This site on the putative pre-16S rRNA nuclease from Coprothermobacter poses a problem of mixed chemistry: a binder must cover aromatic and aliphatic side chains while accommodating the charged residues around them. The starting design is a 72-residue helical minibinder. None of the binders described here has been made or assayed, and all structures and binding effects are predictions.

Target sequence: MIVAVDFGLKRIGMARSDDSETWAFPHKTLEGNDLETKLIIELKKIGPRVVVLGLPRNMDGTEGEMAVAVRALGQRLEDVGFTVDFWDERLTSRLVSRQDPRSLKKAIKDKGKVDLMSAVLILQEYINARRRTNEPQ

Starting binder sequence: QSPKEEFEEGLDQLEELLEENDVDEDNAMLVAKLYLNLGKIYKQLGDDEEYLEKGREFFEEGIEIIEEAIAQ

The predicted pose of the binder on its target:
Amino acid sequence: MIVAVDFGLKRIGMARSDDSETWAFPHKTLEGNDLETKLIIELKKIGPRVVVLGLPRNMDGTEGEMAVAVRALGQRLEDVGFTVDFWDERLTSRLVSRQDPRSLKKAIKDKGKVDLMSAVLILQEYINARRRTNEPQ
Amino acid sequence: QSPKEEFEEGLDQLEELLEENDVDEDNAMLVAKLYLNLGKIYKQLGDDEEYLEKGREFFEEGIEIIEEAIAQ
Repeated sequence: MIVAVDFGLKRIGMARSDDSETWAFPHKTLEGNDLETKLIIELKKIGPRVVVLGLPRNMDGTEGEMAVAVRALGQRLEDVGFTVDFWDERLTSRLVSRQDPRSLKKAIKDKGKVDLMSAVLILQEYINARRRTNEPQ
Repeated sequence: QSPKEEFEEGLDQLEELLEENDVDEDNAMLVAKLYLNLGKIYKQLGDDEEYLEKGREFFEEGIEIIEEAIAQ
């Protein structure tokens, strides 16, 4: 089983793979105080083979303070005994240019759901990239 | 919980996650990609006309979001 984490200062989105490690599904959004402790508790309950951390980068390829925090989290998870890998979030699809606001102007009501969706996409793209490496197209 | 039950629960959770959310400018491609993933899942399950129809509908939803984003 693979678990992906979209780390944030206020919330953490978590996704988990199916047993075959083929498809990514939502797991949980963590909120409140002591997010790292809550994350470690959840990861121990799941017992994943690999924890994938989404690594946020600026569009120019530079890393900011959030990327430093994610790398530090990765080290602490390794110290506890997890296997950690990183996924560059620039590899997820994003809109490159602005759209007509009226055509795309919809609101997501729950910010925790956005974090959860992000974690699912990180995990699915990580899985897809590994399959592409092992099974040339 | 069995691997089959865990898969079915995960699939239900992914569908619920997407059905409850509107698309905004910042998240359009994220949402579209997840709809395309649902379509791929149902295509792979594929033996039942109901599954094939659900897969087609999820693909169409994802494509519609992408087309709307590109129509600028």

In the starting model, binder helix 1 lies across target Trp23, Phe25 and Pro26. Helix 2 meets the target helix bearing Met117, Val120 and Leu121, and also reaches Trp23. The loop connecting these binder helices passes near target Lys106.

## Round 1: L11F

L11F is expected to hurt badly. In helix 1, binder Leu11 rests against target Phe25, whereas the phenylalanine variant has no reliably placed complex. Both side chains are hydrophobic, so the larger ring may simply not fit.

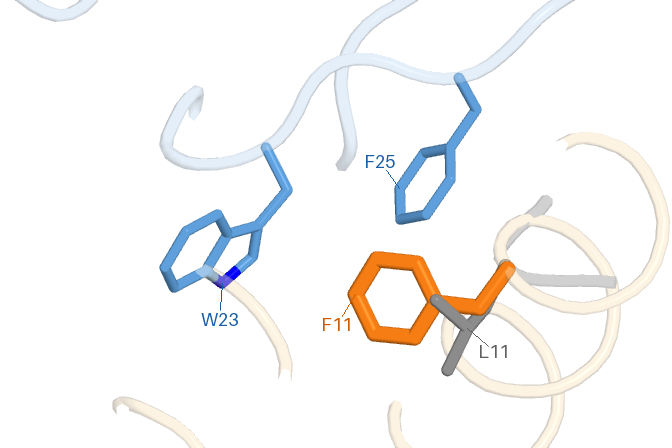
L11F near target Trp23 and Phe25, with the old side chain gray, the new one orange and target residues blue. In every panel, a dashed line is a polar contact in that particular model; some don't hold up in repeat predictions, and the text doesn't count them.

## Round 2: E25D+Q44D

E25D+Q44D comes out ahead in the prediction and becomes the current lead. Binder loop residue 25 trades faint contacts with target Leu95, Arg98 and Gln99 for one with Ser103. Residue 44 in helix 2 gains a negative charge and stays against target Trp23. These contacts do not explain the gain, and neither substitution can be credited separately.

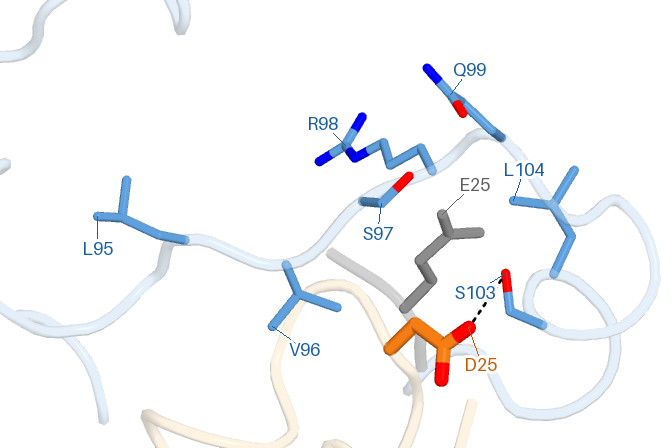
E25D beside target Leu95, Arg98, Gln99 and Ser103.

## Round 3: Q13E+I41N

The pair Q13E+I41N comes out far behind in the prediction. In the current lead, binder Gln13 meets target Pro26, and Ile41 in helix 2 spans target Trp23 and Phe25. The variant's binding mode is uncertain. A polar asparagine plausibly covers those rings poorly, although the new charge at 13 may contribute.

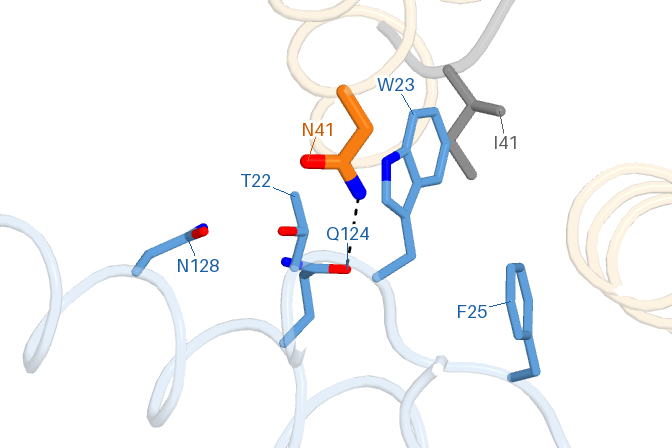
I41N among target Trp23, Phe25 and Gln124.

## Round 4: D25E+N37M

D25E+N37M is expected to hurt substantially. In helix 2, Met37 packs against target Trp23, Val120 and Gln124, where Asn37 makes only glancing contacts. Binder Glu25 grazes target Arg98 and Leu104 instead of Ser103, and binder Asn27 loses target Val114. Added packing evidently does not ensure a better design, and the cause of the loss is unclear.

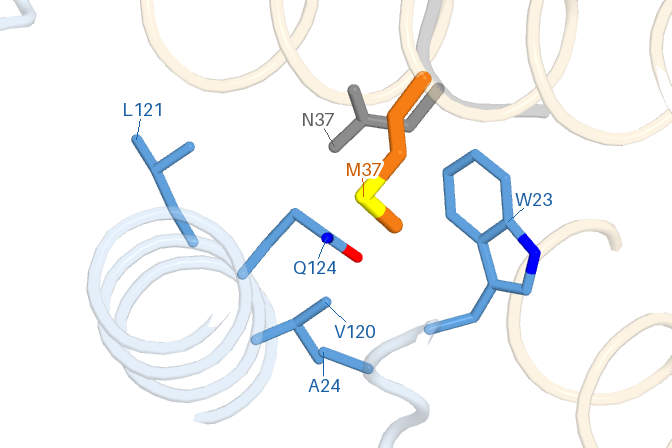
N37M with target Trp23, Val120 and Gln124.

## Round 5: N21A+I41Q

With N21A+I41Q, the design comes out far behind in the prediction. Loop residue Ala21 settles onto target Met117. Gln41 hydrogen-bonds to target Gln124 and the Thr22 backbone and keeps Trp23, but loses Phe25.

Binder Leu11 and Leu45 gain contact with Trp23, while Leu14 leaves Phe25, Asn27 leaves target Val114, and Lys33 loses its salt bridge to target Glu125. The new hydrogen bonds apparently fail to offset these losses.

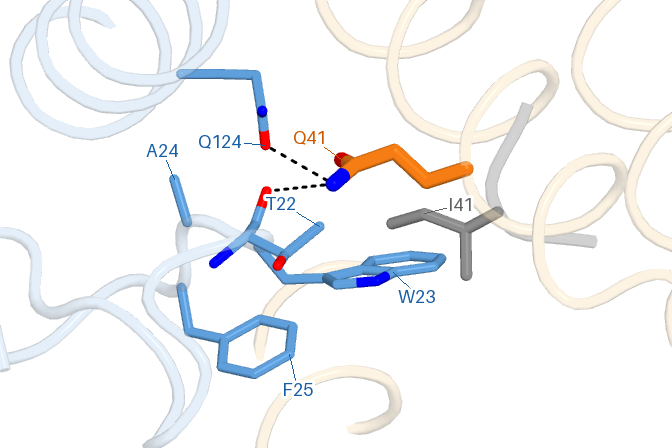
I41Q beside target Thr22, Trp23, Phe25 and Gln124.

## Round 6: D26Y

D26Y is expected to hurt severely. Binder loop residue Asp26 forms a salt bridge with target Arg98, which neutral tyrosine cannot retain, and the variant finds no dependable orientation. In this sequence context, the charge pair may help position the loop.

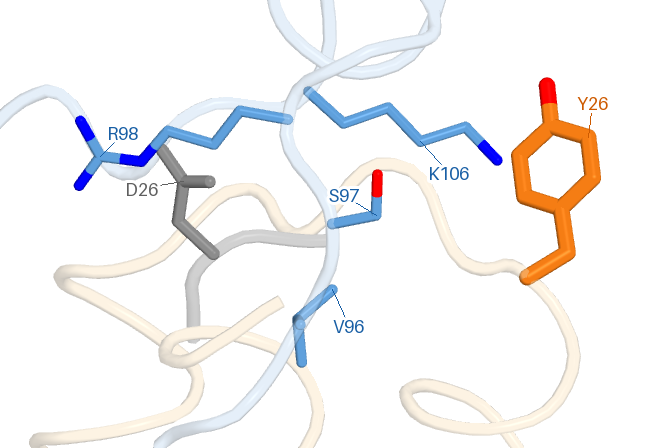
D26Y overlaid on the earlier design's pose, near target Ser97, Arg98 and Lys106.

## Round 7: N21T+D26Y

N21T+D26Y comes out ahead in the prediction, and both substitutions join the current lead. Thr21 packs against target Met117, which Asn21 only brushes. Tyr26 gives up target Arg98 to lie against Ser97, Ala107 and Val114. Binder Asn27 again loses Val114, and Lys33 its salt bridge.

Because D26Y alone fares so poorly, N21T makes the difference in this background. Its added methyl group may steady the loop on Met117, although N21T is not evaluated by itself.

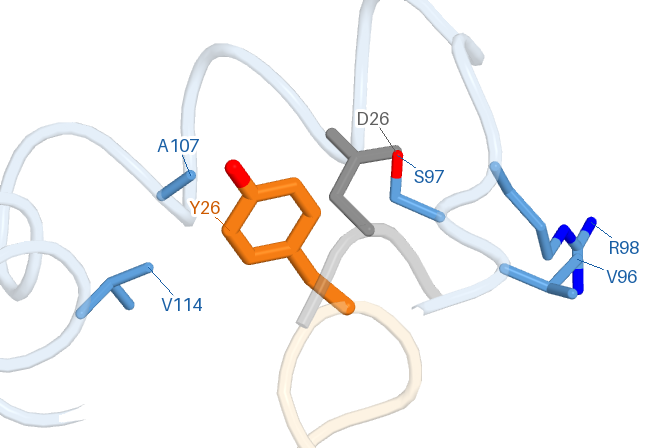
D26Y among target Ser97, Arg98, Ala107 and Val114.

## Round 8: F7L+L30R

Together, F7L+L30R are expected to hurt greatly. In helix 1, Leu7 keeps target Asp18 and Phe25 but loses Trp23. In helix 2, Arg30 keeps target Leu121 but loses Met117 and Ser118. Binder Glu6 replaces Pro3 against target Asp19, hydrogen-bonding to its backbone. Losing the aromatic ring, placing a charge on a nonpolar surface, or both could be responsible.

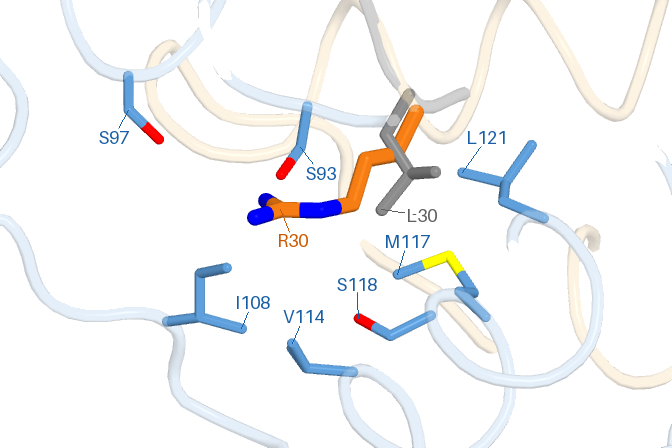
L30R facing target Met117, Ser118 and Leu121.

## Round 9: E9D

E9D comes out about level in the prediction and is not retained. Glu9 in binder helix 1 only grazes target Arg16, and the shorter aspartate has no persistent target contact. That marginal interaction appears to contribute little.

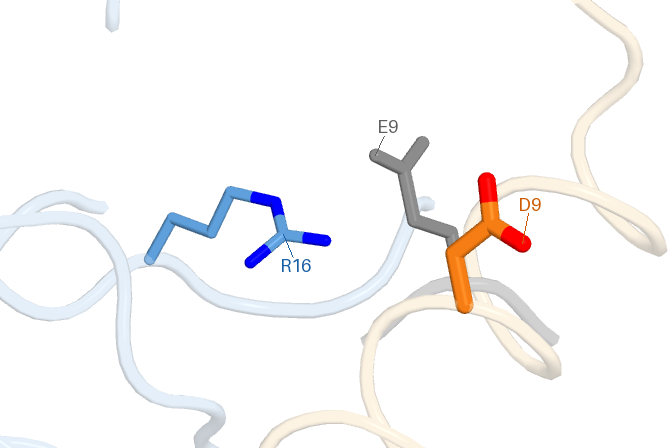
E9D near target Arg16.

## Round 10: N37L

N37L is expected to help and enters the current lead. Binder Asn37 lightly touches target Trp23, Leu121 and Gln124, whereas Leu37 packs against Trp23 and Gln124. A nonpolar side chain of similar size probably suits the tryptophan ring better. Methionine also packs here in the unfavorable round 4 pair, so leucine's compact, branched shape may matter too.

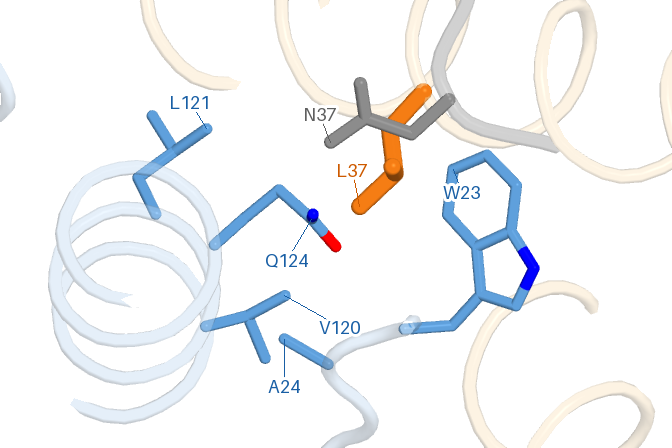
N37L with target Trp23, Leu121 and Gln124.

## Round 11: L11F+Y26K

L11F+Y26K comes out far behind in the prediction. Binder Leu11 still rests on target Phe25 in the current lead, while Tyr26 now has no stable target contact. The variant cannot be placed with confidence. Given round 1, Phe11 is the likelier cause, though an effect of Lys26 is not excluded.

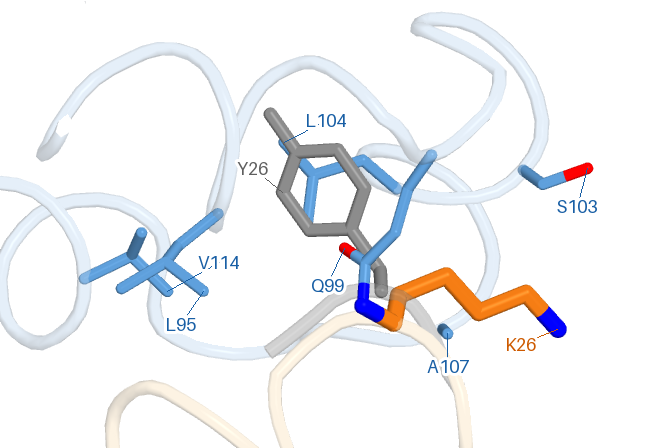
Y26K near target Leu95, Ala107 and Val114.

## Round 12: D24I

D24I is expected to hurt. In the binder loop, Ile24 presses against target Lys106, which Asp24 only skims, and binder Gln13 loses target Pro26. An acidic side chain may suit this positively charged neighborhood better, or help shape the loop.

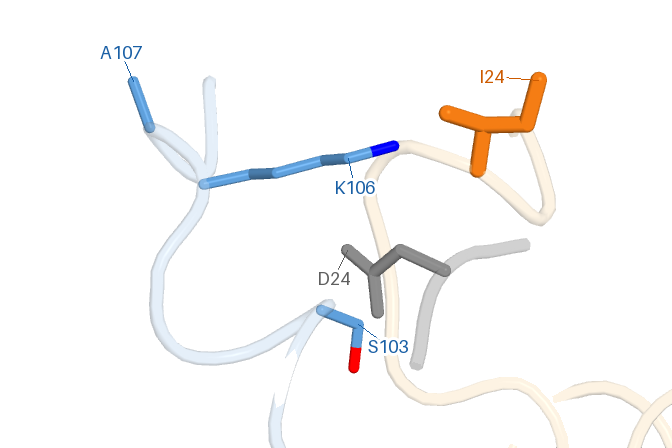
D24I beside target Ser103, Lys106 and Ala107.

## Round 13: Y26L+L37P

In the prediction, Y26L+L37P comes out far behind. Binder Tyr26 has no lasting contact to lose, but Leu37 covers target Trp23 and Gln124, and no reliable complex emerges for the variant. Proline lacks the backbone NH needed for helical hydrogen bonding, making distortion of helix 2 a plausible but unisolated cause.

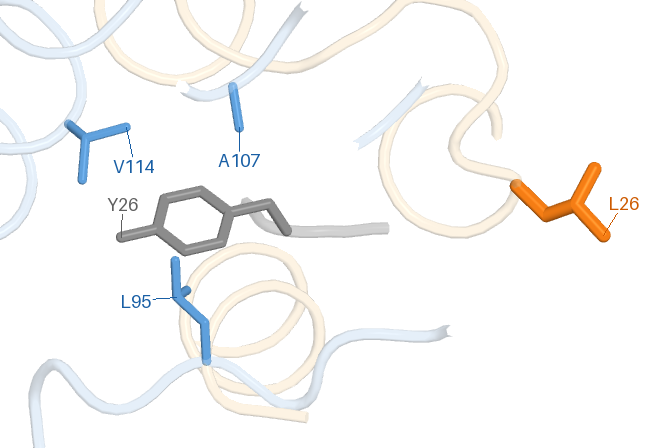
Y26L overlaid on the earlier design's pose, with target Leu95, Ala107 and Val114.

## Round 14: L37A+D44Q

L37A+D44Q is expected to hurt considerably. Binder Ala37 no longer reaches target Trp23 or Gln124, while residue 44 stays on Trp23 after reverting to glutamine. Lost packing at 37 is the visible explanation, but the reversion also undoes part of the favorable round 2 pair.

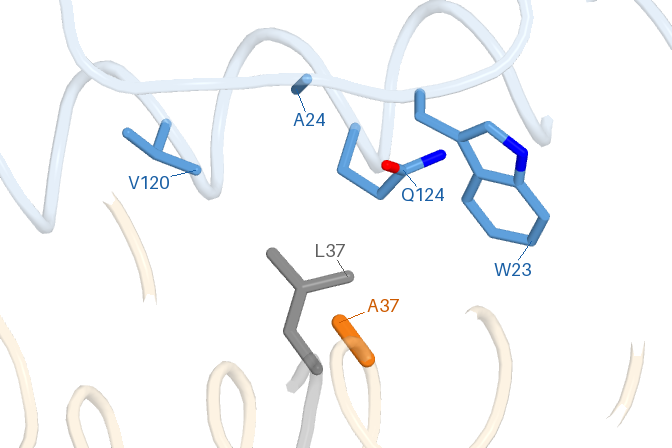
L37A opposite target Trp23, Val120 and Gln124.

## Round 15: E9V+I41V

The E9V+I41V variant comes out far behind in the prediction. Binder residue 9 remains in slight contact with target Arg16, while Val41 keeps target Trp23 but loses Phe25. Valine is just one carbon smaller than isoleucine, suggesting that reach matters at 41. However, Val9 could also destabilize helix 1.

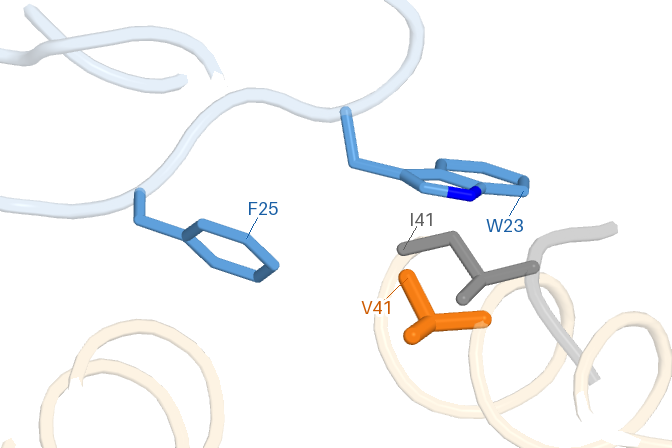
I41V beside target Trp23 and Phe25.

## Round 16: F7Y+L18Q

F7Y+L18Q is expected to hurt badly. Binder Phe7 nestles against target Asp18, Trp23 and Phe25, and Leu18, also in helix 1, brushes target Met117. The variant's position on the target is unresolved. The added hydroxyl may be hard to bury, or glutamine may disturb the binder's own packing.

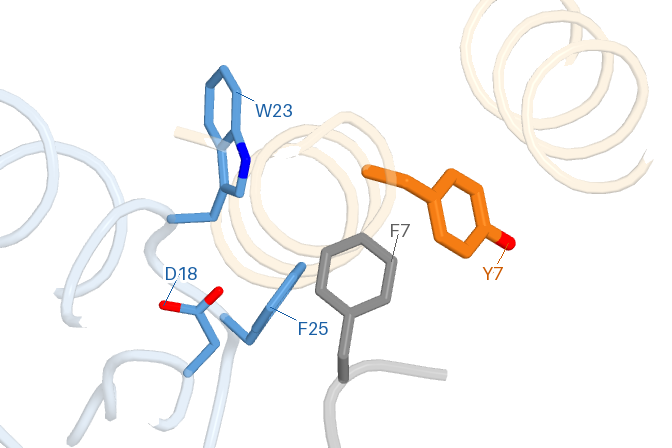
F7Y overlaid on the earlier design's pose, among target Asp18, Trp23 and Phe25.

## Round 17: V31T

V31T is expected to make little difference, and the current lead stands. In helix 2, Thr31 touches target Met117 more lightly than valine does, while binder Lys33 gains contact with target Leu95. Threonine's similar shape may explain why its hydroxyl is tolerated.

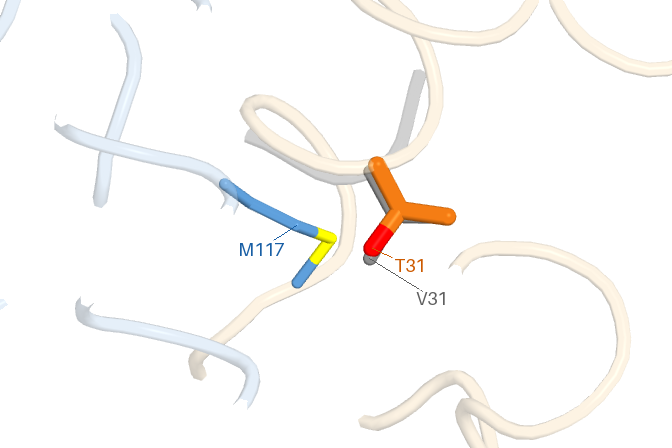
V31T next to target Met117.

## Round 18: L11W

L11W comes out far behind in the prediction. Binder Leu11's contact with target Phe25 gives way to a complex with no well-defined arrangement. Together with L11F, this suggests that the position has too little room for an aromatic side chain.

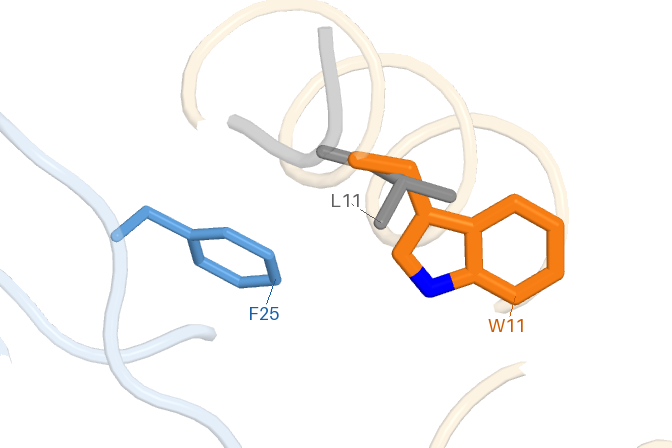
L11W beside target Phe25.

## Round 19: D25E+A69V

D25E+A69V comes out roughly even in the prediction and is not kept. Binder Glu25 grazes target Gln99, whereas Asp25 now has no regular partner. Residue 69 in helix 3 has no stable target contact in either form. This result points toward Met37 as the liability in round 4, although the backgrounds differ.

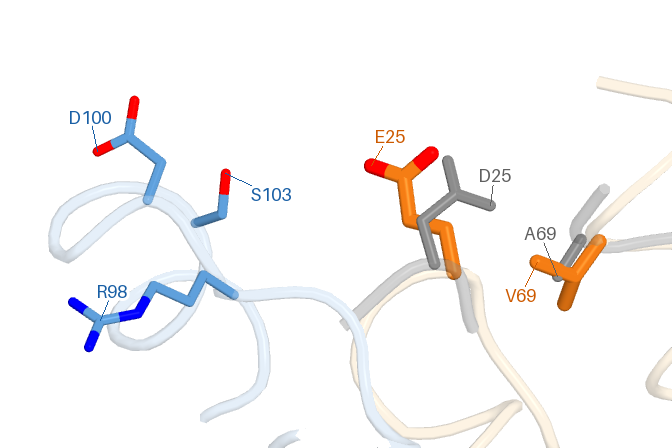
D25E+A69V with target Arg98, Asp100 and Ser103.

## The final design and the site's preferences

The best design is the round 10 lead, N21T+E25D+D26Y+N37L+Q44D, which comes out far ahead of the starting binder in the prediction and has a confidently modelled interface.

Final binder sequence: QSPKEEFEEGLDQLEELLEETDVDDYNAMLVAKLYLLLGKIYKDLGDDEEYLEKGREFFEEGIEIIEEAIAQ

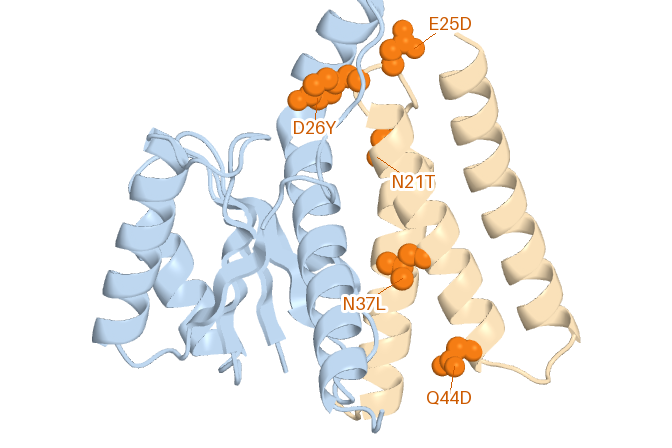
The final complex, with the target pale blue, the binder pale orange and side chains that differ from the start as orange spheres.

The predictions favor closely fitted hydrophobic side chains around target Trp23, Phe25 and Pro26. Binder Phe7 and Ile41 each span both aromatic rings, Leu11 and Leu14 cover Phe25, and Leu37 meets Trp23. Single substitutions support leucine at 11 and 37, while the evidence for Phe7 and Ile41 comes from pairs. Around target Met117 and Leu121, the modelled interface rests on aliphatic binder Leu17, Leu30 and Leu34, with small branched residues at 21 and 31.

At the edges, the predictions favor binder Asp24 over isoleucine, and Tyr26 only when accompanied by Thr21. Binder positions 9 and 25 appear to accept either acidic residue. The predictions argue against aromatic residues at 11 and, less directly, against polar or shorter residues at 41, leucine or tyrosine at 7, arginine at 30, and alanine, proline or methionine at 37.